Biochemist: The target is a protein-tyrosine-phosphatase from Brevibacterium: MKPFRIAFVCTGNICRSAMAEMMLKHELAGLGRTDIEVESFGISDEEVGNPIDYRARAELEKNEVPVTEHSPRQLRAEHLADIDLAIAMTSRHVAGIRRLEKQAGGHVPTVRMLHQFDEGANPNEDPETAAVADVADPWYGTADDFITTYRELADAQPGIITAVDAIRDN

The starting design is a 73-residue minibinder: MTPRQLGDAMVEHINANESMAPKPRRRLMQMVNRAMHADDEAELQAIRRELERDYGAIFDDDGNFRFRPGYRR

Modelled complex:
């Protein structure tokens, strides 16, 4: 069976998407799920070569989420073939994914925004019309902003897993 | 001086200099992140040399530092 592939997408791939990747991997491991693979990307290459943000690492460690080796990387058109569900942190990230889809000319992932997976939200809407909030960039903030980011990402995890099960329609 | 002490000192400098332009601020914060992940003395000294070379940091004998006036053009 081919695993379902999720990619989280933010700007630099050292805060929001890196945290989301590690958090969902940890959740799936706790559930014994081996049928879902998780990765993350940035729309920009501005942090390539740098480690995960130290404040993101600290928040993950505080919540006992393993911080694995992470190399930030820019999302490119050739990556789209290997993604089933792309989860964007903001509407600008959605737009970035759409521009890459035009370049790819082939397979395109299902694209959603993170908050579409919150309890009570509709995960089946197009992200451009879903009217959900962005996940704010904590990079410009303090440790409190990373706590907020962690909470937002954690709250969406059950909805993400449910949506994957629904999409697979086994 | 430990990697965390260097990183903390850099954040303190950035916060005290509220007029710093966005691009230099982002660059310094990237260096904070590198310092917070430094695993050995060689990495720490590379960061220190970069601070001296590119940002005009001056380190005293106790490991404290300051930036030369005007480096933040």
């Amino acid at each position: 069976m081919k695993p379902f592939r999720i990619a989280f997408v933010c700007t630099g791939n050292i805060c929001r998407s890196a945290m989301a990747e590690m958090m969902l991997k940890h959740e799936l491991a706790g559930l014994g799920r081996t049928d879902i693979e998780v990765e993350s990307f940035g729309i920009s290459d501005e942090e390539v070569g740098n480690p995960i943000d130290y404040r993101a690492r600290a928040e993950l460690e505080k919540n006992e989420v393993p911080v694995t080796e992470h190399s930030p990387r820019q999302l490119r058109a050739e990556h789209l073939a290997d993604i089933d569900l792309a989860i964007a942190m903001t509407s600008r990230h959605v737009a970035g994914i759409r521009r890459l889809e035009k370049q790819a000319g082939g397979h395109v992932p299902t694209v959603r925004m993170l908050h579409q997976f919150d309890e009570g939200a509709n995960p089946n809407e197009d992200p451009e019309t879903a009217a959900v909030a962005d996940v704010a960039d904590p990079w410009y903030g303090t440790a409190d902003d990373f706590i907020t980011t962690y909470r937002e990402l954690a709250d969406a995890q059950p909805g993400i897993i449910t949506a994957v099960d629904a999409i697979r329609d086994n | 001086m430990t990697p965390r002490q260097l990183g903390d000192a850099m954040v303190e400098h950035i916060n005290a200099n509220e007029s710093m332009a966005p691009k230099p601020r982002r660059r310094l914060m990237q260096m904070v992140n590198r310092a917070m992940h430094a695993d050995d003395e060689a990495e720490l000294q590379a960061i220190r040399r970069e601070l001296e070379r590119d940002y005009g940091a001056i380190f005293d004998d106790d490991g404290n530092f300051r930036f030369r006036p005007g480096y933040r053009r």

Where do they meet?

Structural biologist: Every structure and outcome here is computed, with no experimental confirmation. The binder's second helix lies against a target loop carrying Glu46, Glu47 and Asn50 through Asp53, the adjoining helical residues Tyr54 and Arg57, and nearby Trp139. The site offers charges, exposed backbone and aromatic rings.

Biochemist: Is Met29Pro + Arg34Met in the binder deleterious to binding?

Structural biologist: Yes, it is predicted to be severely deleterious. Binder Met29 rests against target Trp139, while Arg34 grazes target Asn50. The candidate has no reliable pose, so its contacts are unknown. Proline may distort the helix, though the two replacements aren't separated.

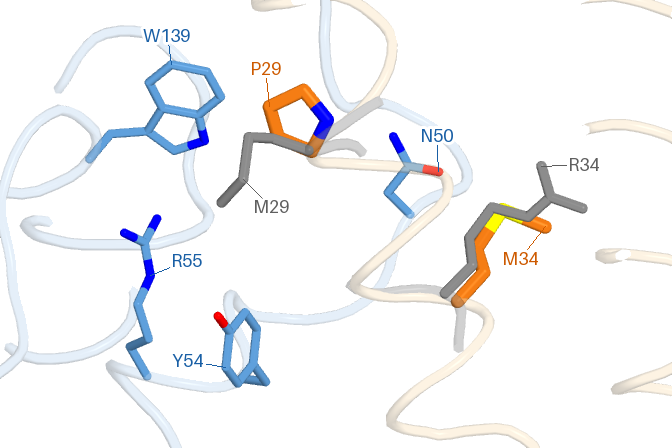
Met29Pro + Arg34Met overlaid on the earlier pose, with old side chains gray, new ones orange, and target Asn50, Tyr54, Arg55 and Trp139 blue. Here and below, any dashes link polar atoms that lie close in one sampled model; some don't hold up in repeat predictions, and the text doesn't count them.

Biochemist: Estimate whether Asn33Phe + Met36Glu improves, impairs or maintains binding.

Structural biologist: It likely impairs it greatly, and the predicted placement becomes uncertain. Binder Asn33 hydrogen-bonds to the backbone of target Pro51, Ile52 and Tyr54, which phenylalanine's side chain cannot do. Glutamate also puts a charge where binder Met36 lies against target Tyr54.

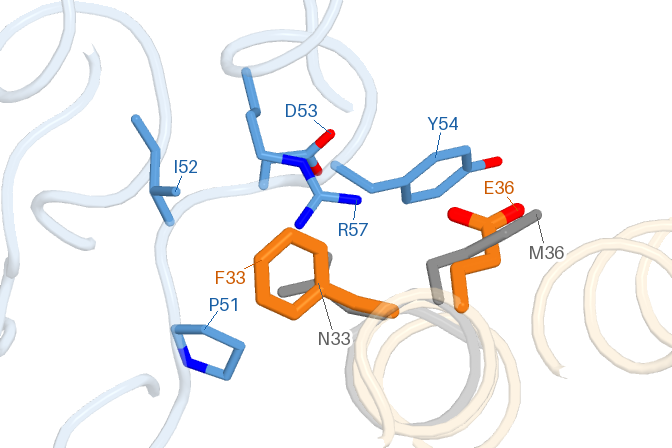
Asn33Phe + Met36Glu overlaid on the earlier pose, beside target Pro51 through Tyr54 and Arg57.

Biochemist: Is binding worse or better with Arg26Tyr + Asn33Lys?

Structural biologist: Far worse in the prediction, with no dependable pose. Binder Arg26 forms a salt bridge with target Glu46 and leans on target Trp139. Tyrosine lacks that charge, and lysine is probably too long to reproduce asparagine's bonds.

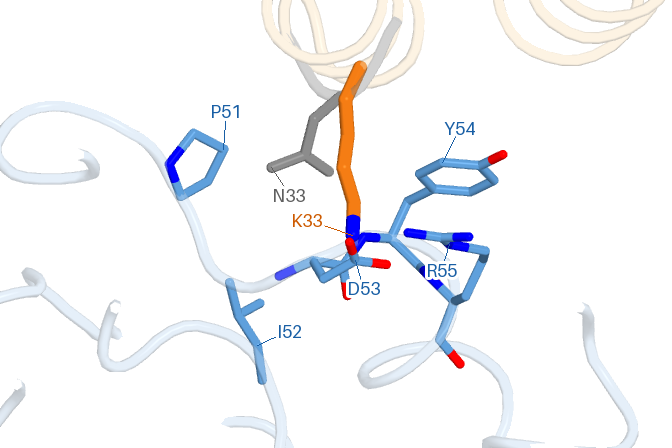
Asn33Lys overlaid on the earlier pose, beside target Pro51 through Arg55.

Biochemist: If we swap in Gln30Ser + Asn33Trp, does the binder hold on any differently?

Structural biologist: Yes, it is predicted to lose much of its hold, and its position is unclear. Binder Gln30 hydrogen-bonds to target Glu47 and the backbone of target Glu46. Serine may fall short of both, while tryptophan may crowd the target loop.

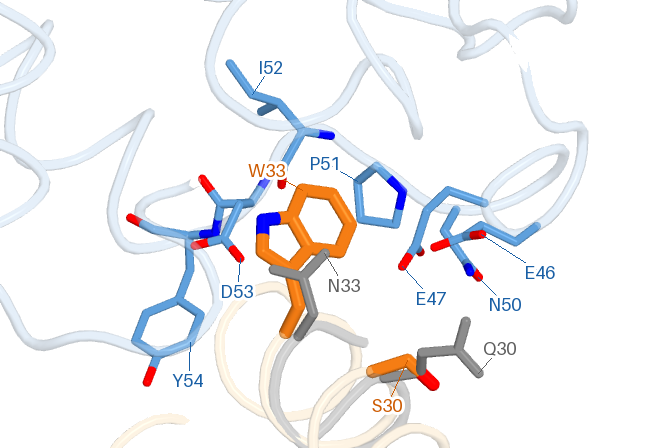
Gln30Ser + Asn33Trp overlaid on the earlier pose, beside target Glu46, Glu47 and Asn50 through Tyr54.

Biochemist: Is Thr2Ser + His37Asp deleterious?

Structural biologist: Yes, strongly so as modelled, leaving no trustworthy pose. Binder Thr2 has no steady partner, but His37 nestles against target Pro51, Tyr54 and Arg57, hydrogen-bonding to that arginine and the target's Ile52 backbone. Aspartate could in principle pair with arginine, but probably cannot replace the ring's packing.

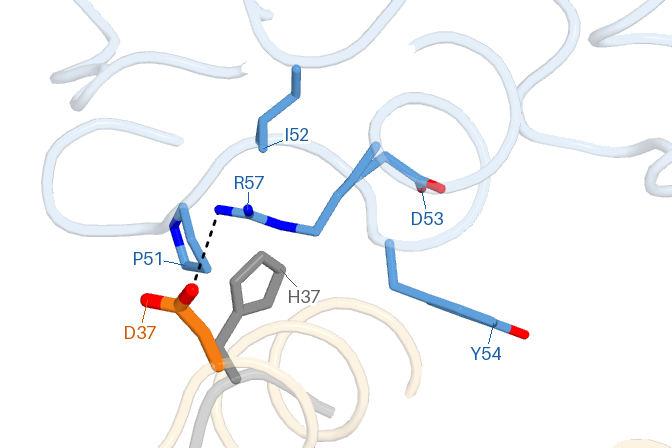
His37Asp beside target Pro51 through Tyr54 and Arg57.

Biochemist: Does Arg25Ser + Val32Trp improve, impair or maintain binding?

Structural biologist: It is expected to impair it. Binder Arg25 only brushes target Trp139 and Tyr140, while Val32 sits against target Tyr54. Tryptophan may be too bulky there, though the candidate's placement is too uncertain to tell.

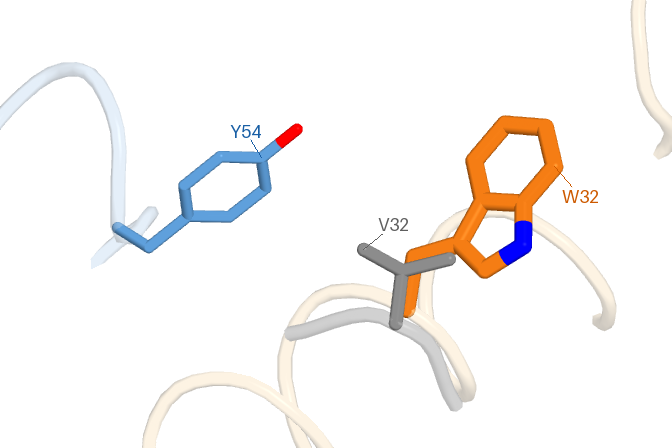
Val32Trp beside target Tyr54.

Biochemist: Is binding worse or better with Met29Leu + Asn33Asp?

Structural biologist: Much worse by prediction, with no settled pose, although both replacements look conservative. Aspartate has asparagine's shape but lacks the amide that donates hydrogen bonds to backbone carbonyls. Branched leucine may also fit target Trp139 less well than flexible methionine.

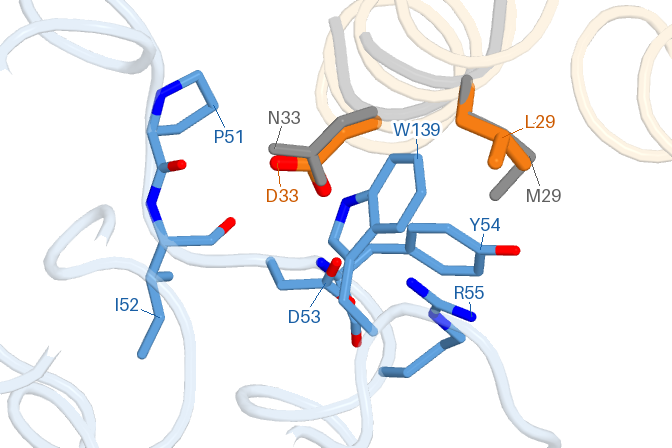
Met29Leu + Asn33Asp overlaid on the earlier pose, beside target Pro51 through Arg55 and Trp139.

Biochemist: With Met36Tyr + His37Tyr, does the binder hold on differently?

Structural biologist: Yes, its modelled hold weakens, and the new contacts can't be assigned. Both original residues touch target Tyr54. Tyrosines preserve some packing surface, but two large rings may be hard to accommodate beside it.

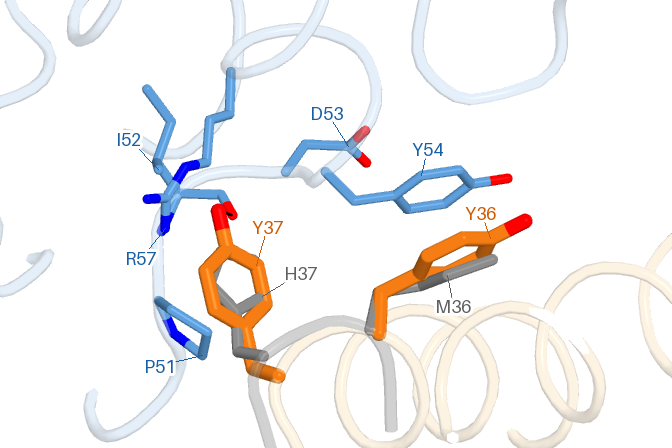
Met36Tyr + His37Tyr beside target Pro51 through Tyr54 and Arg57.

Biochemist: Is Arg34Glu + Met36Gln deleterious?

Structural biologist: Yes, the computed loss is large and the pose unreliable. Binder Arg34 scarcely reaches target Asn50, but reversing its charge may be unfavorable near an acidic loop. Glutamine also offers target Tyr54 a more polar partner than methionine.

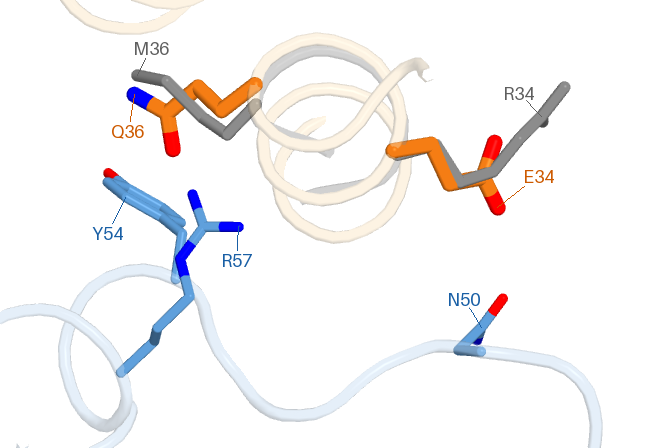
Arg34Glu + Met36Gln overlaid on the earlier pose, beside target Asn50, Tyr54 and Arg57.

Biochemist: What is your estimate for Arg26Lys + Met29Ile?

Structural biologist: Predicted binding is greatly impaired, with no clear placement. Lysine keeps the charge facing target Glu46 but lacks arginine's flat guanidinium group, and isoleucine branches near the backbone. Both originals contact target Trp139, so shape may matter there.

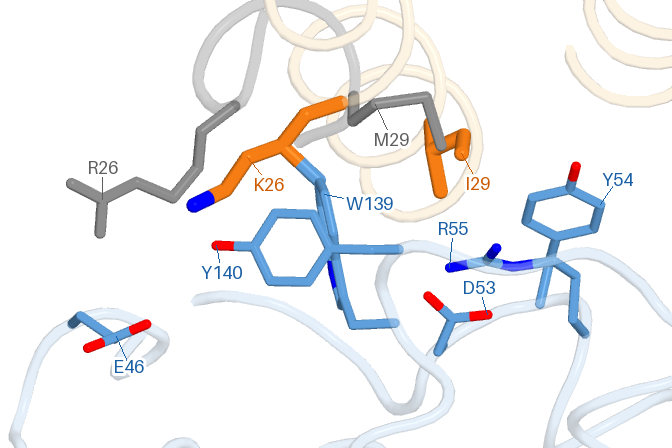
Arg26Lys + Met29Ile with target residues including Glu46, Trp139 and Tyr140.

Biochemist: Is binding worse or better with Met36Asp + His37Arg?

Structural biologist: Far worse as computed, without a credible pose. Aspartate gives up methionine's hydrophobic surface against target Tyr54, and arginine may repel target Arg57, the histidine's hydrogen-bond partner. The starting sequence remains the best design so far.

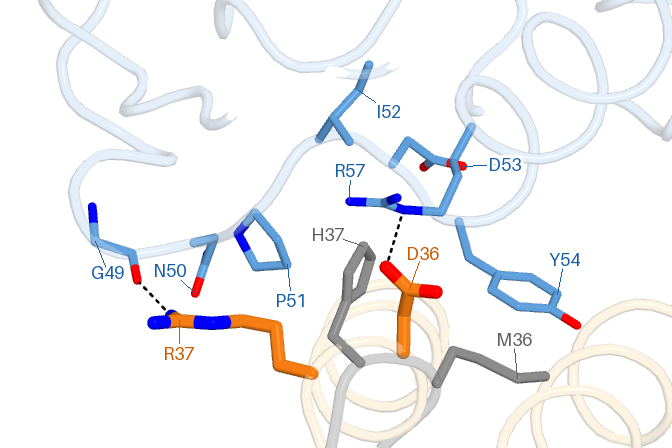
Met36Asp + His37Arg beside target Gly49 through Tyr54 and Arg57.

Biochemist: If we swap in Ala57Gly + Arg72Leu, does the hold change?

Structural biologist: Yes, the binder is predicted to hold on better, and both replacements carry forward. Neither loop position steadily touches the target before or after, so local contacts don't explain it. Elsewhere, the binder's first helix engages target Tyr54, through Arg4 packing and backbone hydrogen bonds from Gly7 and Asp8, while binder Val32 and Asn33 stop packing against that ring.

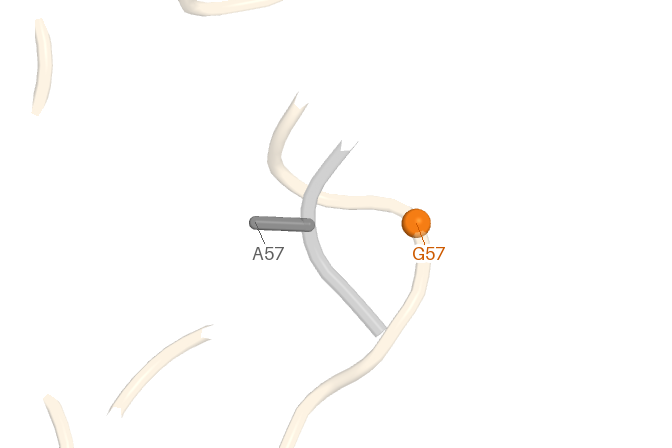
Ala57Gly with the old binder overlaid on the new pose and no target residue close enough to draw.

Biochemist: Is adding Gly7Ala + Ala38Arg deleterious?

Structural biologist: No, it is predicted to be highly advantageous, and this becomes the best design so far. Binder Ala7 keeps the backbone bond to target Tyr54 and adds packing against it; alanine also generally stabilizes helices relative to glycine. Binder Asn15 gains a hydrogen bond to target Trp139's backbone and contact with target Tyr140, while binder Arg25 settles against that tryptophan. Position 38 has no steady contact either way, but the credit can't be divided.

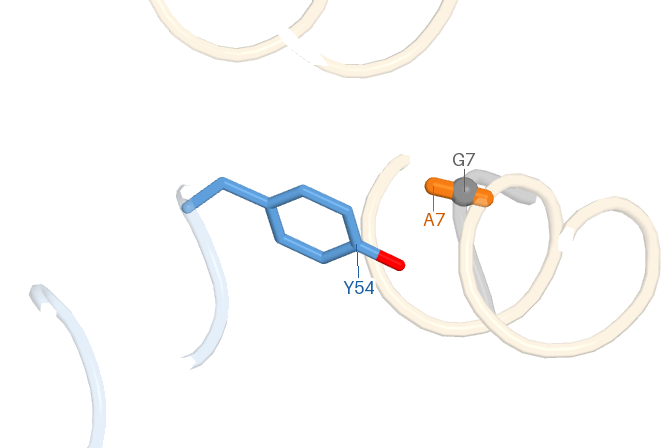
Gly7Ala beside target Tyr54.

Biochemist: Estimate whether Asp8Ser + Arg25Ser improves, impairs or maintains that design's binding.

Structural biologist: It is expected to impair it greatly. Binder Asp8 hydrogen-bonds to target Tyr54 through both backbone and side chain, and Arg25 rests on target Trp139; the serines merely graze those partners. Target Tyr54 also loses binder Arg4 and Ala7 and returns to binder Val32 and Asn33, suggesting that the first helix's grip is undone.

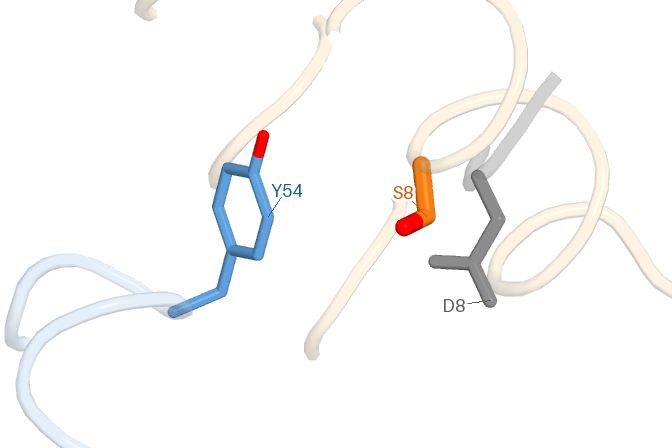
Asp8Ser beside target Tyr54, with the old binder overlaid on the new pose.

Biochemist: Is binding worse or better with Asn15Leu + Tyr71Arg?

Structural biologist: Neither; predicted binding is about the same, so the pair isn't kept. Binder Asn15 hydrogen-bonds to the backbone of target Trp139 and Tyr140, whereas leucine packs against both residues, perhaps an even trade. Binder Arg71 skims target Thr142, where tyrosine has no steady contact, and binder Arg25 loses its packing against target Trp139.

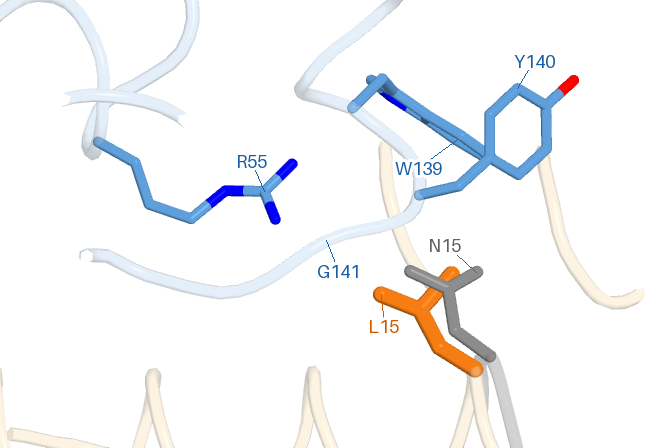
Asn15Leu beside target Arg55, Trp139, Tyr140 and Gly141.

Biochemist: With Asn33Thr + Tyr71Arg, does the binder hold on differently?

Structural biologist: Yes, its predicted hold weakens, so this pair is dropped. Threonine touches target Pro51 and Asp53 but loses asparagine's bonds to the target backbone. Binder Val32 regains target Tyr54, and position 71 has no steady contact before or after. The lost bonds are the likelier cause, since Tyr71Arg also appears in the neutral candidate.

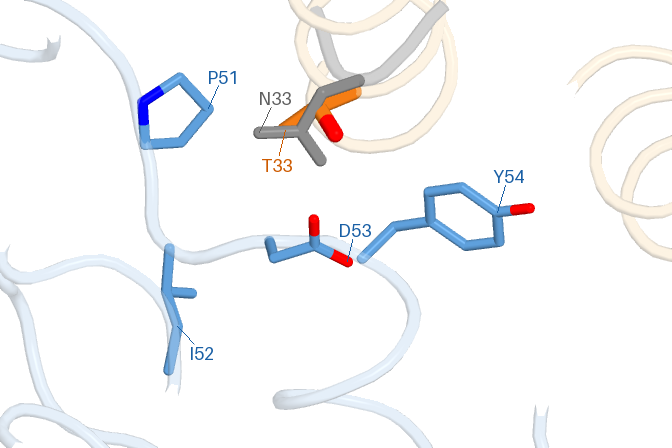
Asn33Thr beside target Pro51 through Tyr54.

Biochemist: Which design is best overall?

Structural biologist: The one carrying Gly7Ala + Ala38Arg + Ala57Gly + Arg72Leu, with a confidently modelled interface and far better predicted binding than the start: MTPRQLADAMVEHINANESMAPKPRRRLMQMVNRAMHRDDEAELQAIRRELERDYGGIFDDDGNFRFRPGYLR

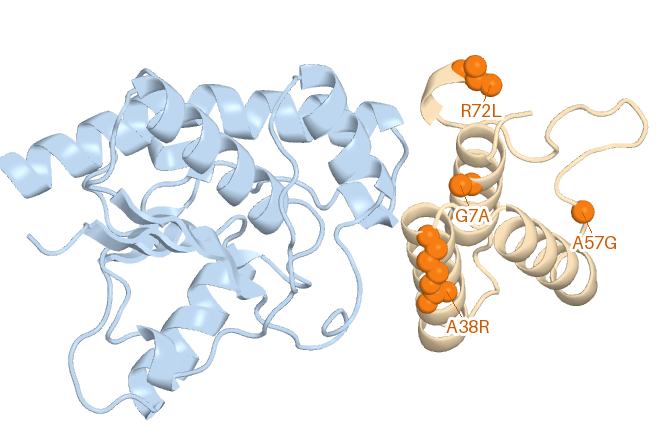
The final complex, with the target pale blue, the binder pale orange and side chains that differ from the start as orange spheres.

Biochemist: What does this target want from a binder?

Structural biologist: The predictions favor two helices sharing the target's aromatic residues. Binder Arg4, Ala7, Val11 and Met36 supply packing around target Tyr54, with Asp8 adding hydrogen bonds. Binder Met29 and Arg25 lay long, flexible side chains against target Trp139, and position 15 appears to accept asparagine or leucine beside target Tyr140.

Along the target loop, they favor polar partners: positive Arg26 and the Gln30 amide for target Glu46 and Glu47, Arg34 for target Asn50, and the Asn33 amide for the exposed backbone. The binder's His37 ring covers target Pro51.

They argue against replacing binder Asn33, putting proline in the second helix, adding acidic residues at 34, 36 or 37, crowding target Tyr54 with large rings, or shortening Asp8 and Arg25 together. Because every candidate pairs two replacements, the preference at any single position remains an inference.